The target is the flagellar protein FlbD: MIEVTRLNGKGFMLNALHIEQIESFPDTTITLANGKKFVVKENEDQLQEKIISFYRKIQVISLNQGIEEFE

The starting binder is an antibody Fv, numbered sequentially along each chain: VH: EVQLVESGAEVKKPGSSVKVSCKASGGSIRYLIISWVRQAPGQGLEWMGRISLFPVSTRYAQKFQGRVTITADESTSTAYMELSSLRSEDTAVYYCARLILRDGHRIMDYWGQGTTVTVSS VL: QSALTQPASVSGSLGQSVTISCTGTSSDIRDDFKASWYQQHPGKAPNLMIYDTKRRRGVSNRFSGSKSGNTASLTISGLQAEDEADYYCSSSTKNSRTVFGGGTKLTVL

Every structure and outcome here comes from prediction, not from measurement.

## Step 1: H:R106Y

The first swap is in the binder's heavy chain (H: and L: mark heavy and light, and target residues have no prefix). H:Arg106, in CDR-H3, rests against Asp45 and forms a salt bridge with it. With H:R106Y, predicted affinity falls relative to the starting design, which remains the parent, the best design so far. The variant has no reliable pose, but losing the charge pair is a likely cost.

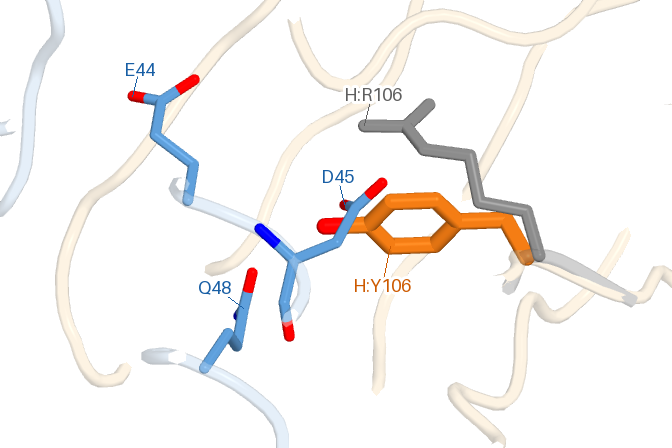
H:R106Y overlaid on the parent's pose near Glu44, Asp45 and Gln48, with the old side chain gray, the new one orange and target residues blue. Throughout, dashed lines are the polar contacts of just the one model drawn; a bond that most other predictions lack is treated as absent in the text.

## Step 2: H:L101Y

H:Leu101, also in CDR-H3, lies across the helical residues Asp45, Gln48 and Glu49. The computed verdict on H:L101Y is essentially unchanged binding, so the parent stays. Tyrosine keeps those contacts, reaches Ile52 and hydrogen-bonds to Asp45, while H:Ile33 loses touch with Gln48. The gains and the rearrangement may cancel out.

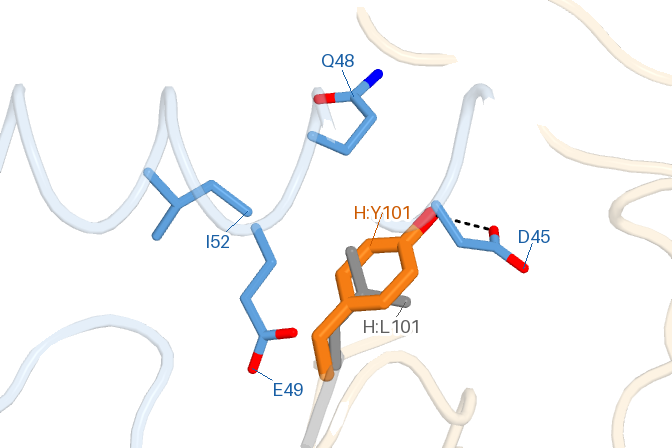
H:L101Y beside Asp45, Gln48, Glu49 and Ile52, with the parent overlaid on the new pose.

## Step 3: H:S52R

In CDR-H2, H:Ser52 hydrogen-bonds to Gln48. Introduce H:S52R and you get a decline in predicted binding. The variant cannot be placed with confidence, though arginine is plausibly too long for a spot where a small hydroxyl already reaches the target.

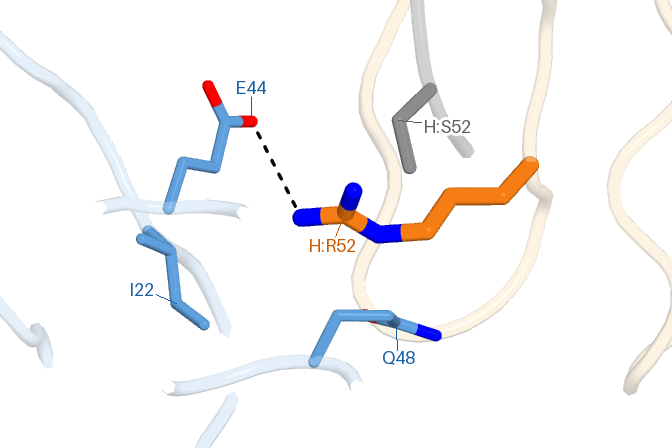
H:S52R near Ile22, Glu44 and Gln48.

## Step 4: L:S96K

L:Ser96, in CDR-L3, only grazes Glu44 and Asp45. Taken alone, L:S96K is expected to bind less tightly than the parent. Lysine looks like a natural partner for two acids, so lack of room may be the trouble, but there is no dependable structure to check.

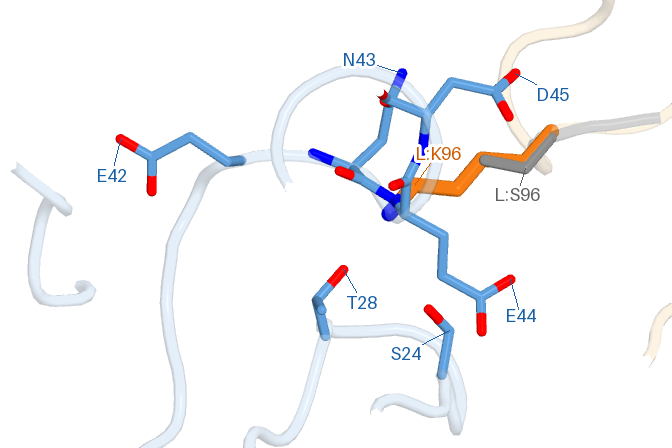
L:S96K overlaid on the parent's pose near Asn43, Glu44 and Asp45.

## Step 5: H:Y31D and L:R30G

H:Tyr31, in CDR-H1, sits against Tyr55, while L:Arg30, in CDR-L1, brushes Asn43 and Gln46. Relative to the parent, H:Y31D with L:R30G seems to disfavor the modelled complex. The geometry is uncertain. Aspartate gives up an aromatic surface and glycine may loosen its loop, so either could be responsible.

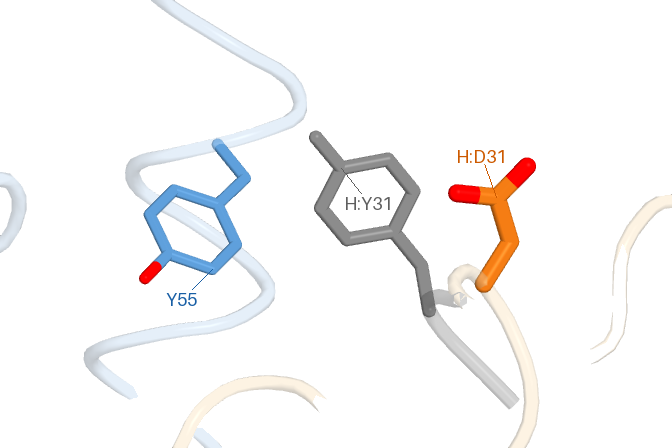
H:Y31D overlaid on the parent's pose beside Tyr55.

## Step 6: H:Y31I

This time H:Tyr31, the partner of Tyr55, changes alone. With H:Y31I on the binder, predicted affinity drops. No trustworthy pose emerges, but the result suggests that hydrophobicity is not enough: a flat ring probably covers Tyr55 better than a short, branched side chain.

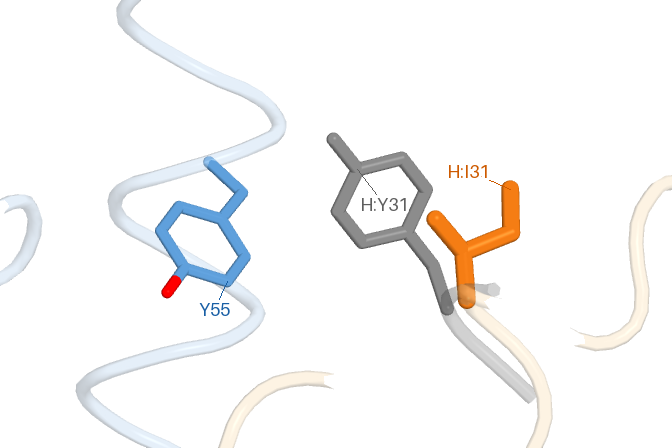
H:Y31I overlaid on the parent's pose beside Tyr55.

## Step 7: H:I33V and H:D109N

H:Ile33, in CDR-H1, leans on Gln48 and Ile52, while H:Asp109, in CDR-H3, has no consistent target contact. The verdict on H:I33V with H:D109N is improved predicted binding, and this variant becomes the parent.

The smaller valine scarcely reaches its old partners, but H:Asn109 now touches Glu68 and hydrogen-bonds to it. Trading an acid for an amide may remove repulsion as well as supply a donor. Neither swap is tested alone, so the credit cannot be divided.

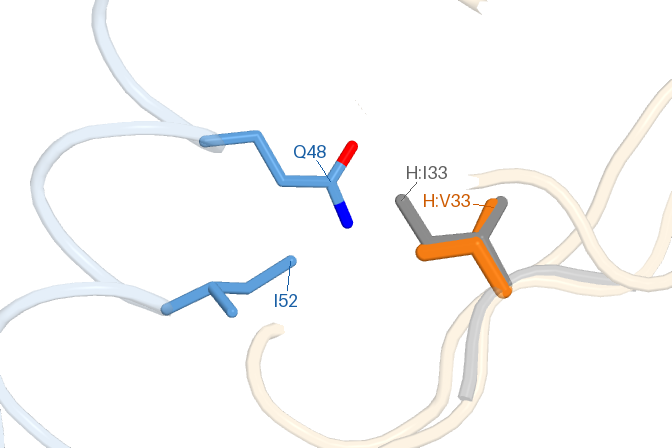
H:I33V beside Gln48 and Ile52, with the previous parent overlaid on the new pose.

## Step 8: H:R106I

In the new parent, H:Arg106 both pairs with Asp45 and hydrogen-bonds to Gln48. Bring in H:R106I and modelled binding declines. Isoleucine still touches Asp45 but makes neither polar bond, and L:Arg30 and L:Ser96 lose their own bonds to Asp45. A new salt bridge from H:Arg50 to that acid apparently cannot compensate.

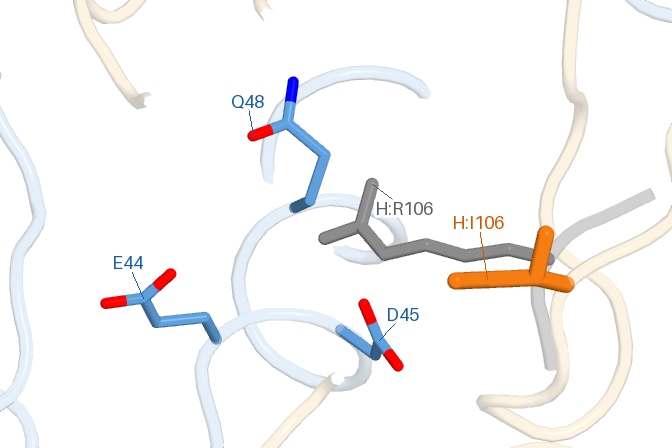
H:R106I near Glu44, Asp45 and Gln48.

## Step 9: H:R102H and L:S96R

H:Arg102, in CDR-H3, hydrogen-bonds to the backbone of Glu68, while L:Ser96 now touches Glu44 and bonds to Asp45. The variant with H:R102H and L:S96R is predicted to bind far less tightly than the parent. Its pose is unresolved. Crowding at L:96 would fit the lysine result, but the shorter histidine could also fail to reach Glu68.

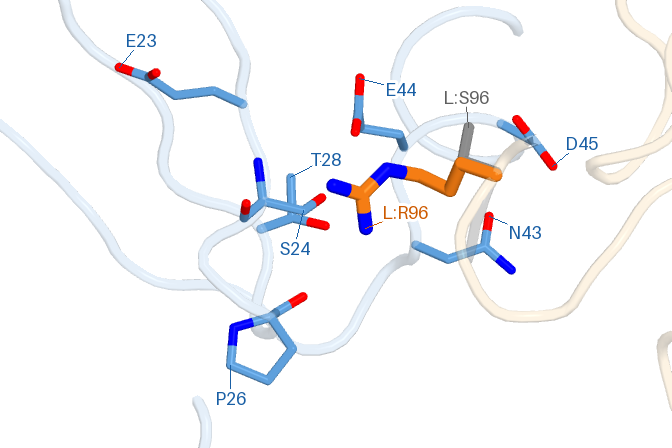
L:S96R overlaid on the parent's pose near Ser24, Glu44 and Asp45.

## Step 10: H:R59K

H:Arg59, in CDR-H2, forms a salt bridge with Glu44. Relative to the parent, H:R59K is predicted to favor complex formation, and it is carried forward. Lysine makes the same bridge, so the contacts do not explain the gain. Its compact charged tip may simply fit more easily.

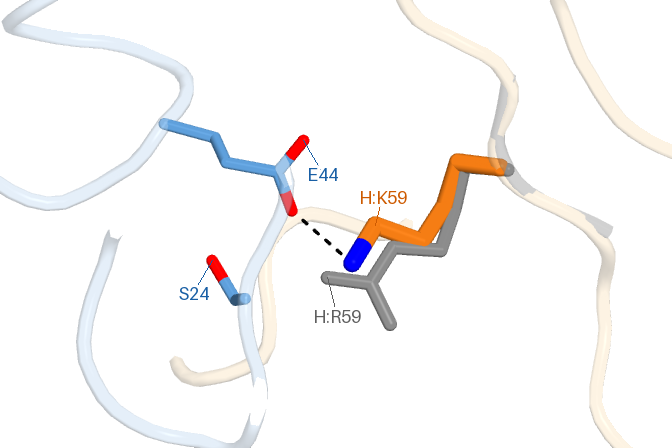
H:R59K near Ser24 and Glu44.

## Step 11: H:L101F

H:Leu101 still spans Asp45, Gln48 and Glu49. With H:L101F, computed affinity decreases. The ring adds contact with Ile52, but H:Arg106 loses its Gln48 bond and its packing against Asp45, and L:Arg30 loses its Asp45 bridge. Extra bulk seems to unsettle the neighbors, a cost that tyrosine's hydrogen bond may have offset in the earlier parent.

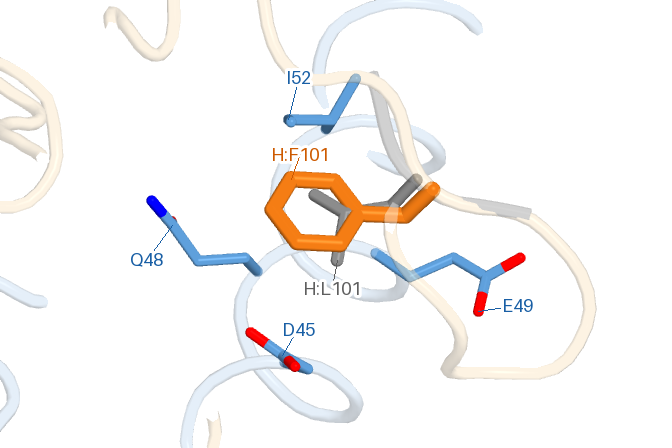
H:L101F beside Asp45, Gln48, Glu49 and Ile52.

## Step 12: H:R106S

This swap shortens H:Arg106, which links Asp45 and Gln48. The verdict on H:R106S is reduced binding in the prediction. Serine makes no lasting target contact, and the bridge from L:Arg30 to Asp45 disappears too. With aromatic, aliphatic and small polar replacements all falling short, the position likely needs arginine's charge and reach.

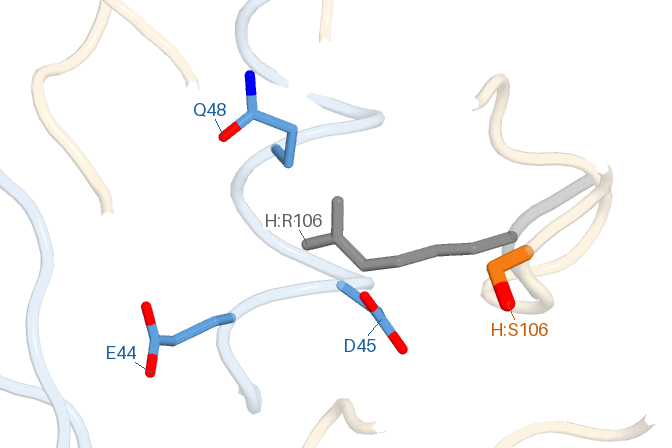
H:R106S near Glu44, Asp45 and Gln48.

## Step 13: L:R56F

L:Arg56, in CDR-L2, lies against Glu68 and Phe70 and pairs with the charge of Glu68. Introduce L:R56F and you get no real shift in predicted binding, so arginine stays. Phenylalanine gives up the salt bridge and settles against Glu69 and Phe70, while H:Ile100 gains contact with Phe70 and H:Arg102 bonds to the Gly66 backbone. The trade appears roughly even.

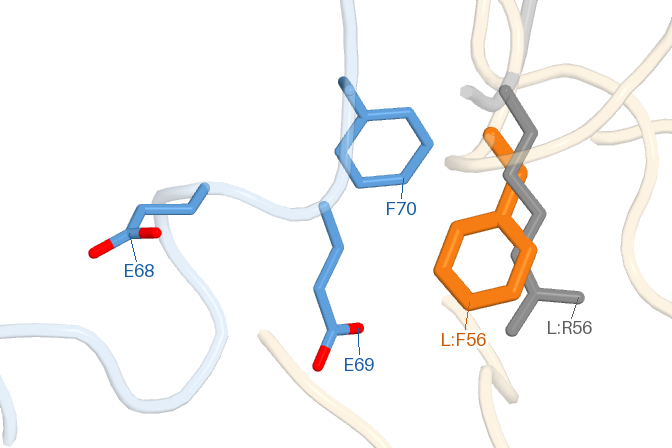
L:R56F beside Glu68, Glu69 and Phe70.

## Step 14: H:V56G and H:R106S

H:Val56, in CDR-H2, makes backbone-to-backbone hydrogen bonds with the strand residues Glu20 and Ile22 and touches Gln21. H:Arg106 holds Asp45 and Gln48. Together, H:V56G and H:R106S are expected to loosen binding.

Glycine keeps the backbone bonds but loses Gln21, and serine again falls short of the target. Since H:R106S is unfavorable by itself, the effect of glycine remains unclear.

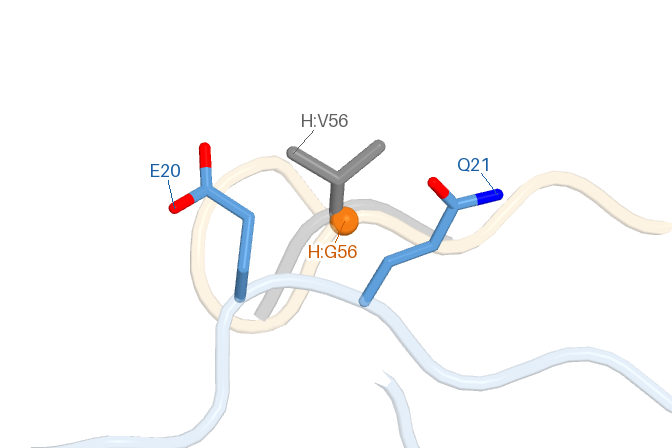
H:V56G beside Glu20 and Gln21.

## Step 15: H:H105R

H:His105, in CDR-H3, has no persistent contact with FlbD. Relative to the parent, H:H105R seems to favor the modelled complex, and the variant becomes the new parent. Arginine finds no steady partner either, although L:Ser96 gains a hydrogen bond to the Glu44 backbone. Direct contacts explain little here, but added positive charge may suit this acidic surface from a distance.

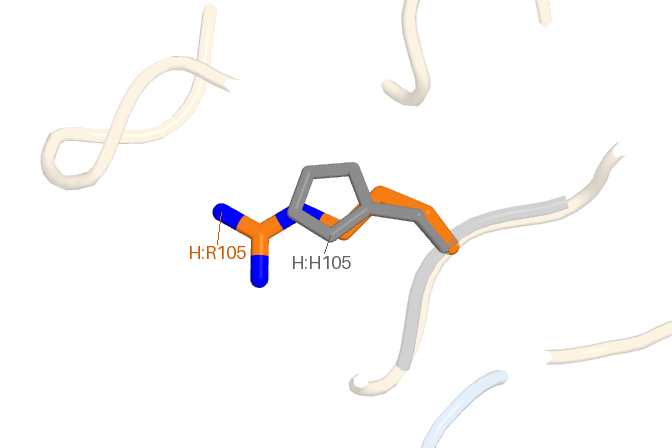
H:H105R, with no target residue close enough to draw.

## Step 16: H:P55N and H:I100T

H:Pro55, in CDR-H2, nestles against Ile22 and Ile51, and H:Ile100, in CDR-H3, rests on Gly66 and Glu68. With H:P55N and H:I100T, predicted affinity falls sharply, and the parent stays. There is no convincing pose to inspect. Both swaps put polar groups where nonpolar ones were packed, and losing proline may also relax its loop, but their effects cannot be separated.

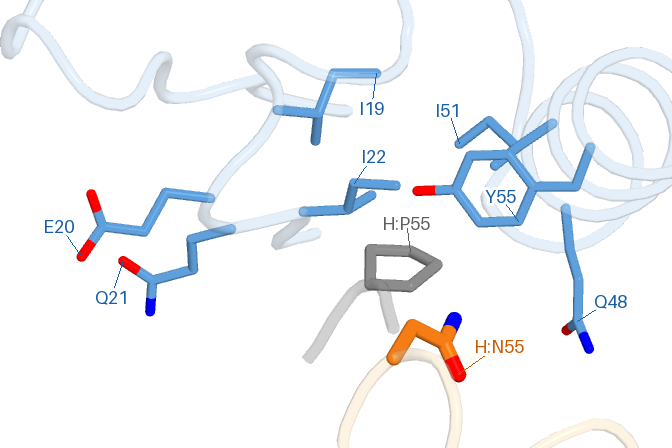
H:P55N near Ile22, Gln48, Ile51 and Tyr55.

## The design and its interface

The best design carries H:I33V, H:R59K, H:H105R and H:D109N: VH: EVQLVESGAEVKKPGSSVKVSCKASGGSIRYLVISWVRQAPGQGLEWMGRISLFPVSTKYAQKFQGRVTITADESTSTAYMELSSLRSEDTAVYYCARLILRDGRRIMNYWGQGTTVTVSS VL: QSALTQPASVSGSLGQSVTISCTGTSSDIRDDFKASWYQQHPGKAPNLMIYDTKRRRGVSNRFSGSKSGNTASLTISGLQAEDEADYYCSSSTKNSRTVFGGGTKLTVL

Its predicted binding is far better than the starting design's, and its interface is modelled with moderate confidence.

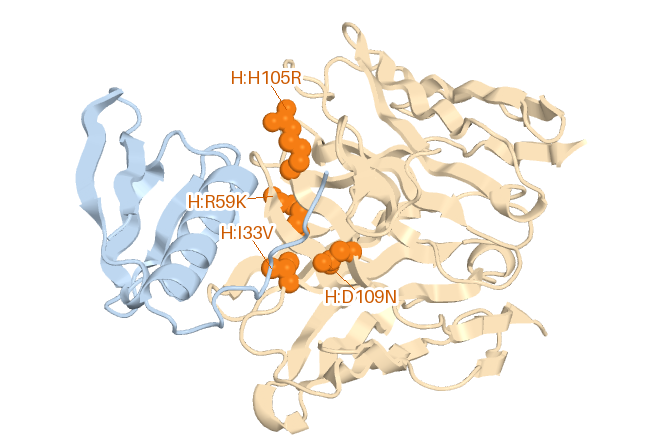
The whole complex, with FlbD pale blue, the binder pale orange and side chains that differ from the start as orange spheres.

Against FlbD, the predictions favor well-placed positive charge along the acidic helix: arginine at H:106 for Asp45 and Gln48, supported by L:Arg30, and lysine at H:59 for Glu44, alongside H:Arg50. Arginine also helps at H:105 without steady contact. Small serines are preferred at H:52 and L:96, and leucine is enough at H:101.

Around this core, the favored design keeps an aromatic H:Tyr31 on Tyr55, H:Pro55 against Ile22 and Ile51, and the H:Val56 backbone paired with the target's strand. The tail from Glu68 to Glu71 meets H:Ile100, H:Arg102, a neutral H:Asn109 and CDR-L2, where L:56 accepts arginine or phenylalanine.

The predictions argue against removing the charge at H:106, putting long basic side chains at H:52 or L:96, and using phenylalanine at H:101 or isoleucine at H:31. They strongly disfavor making H:55 and H:100 polar together.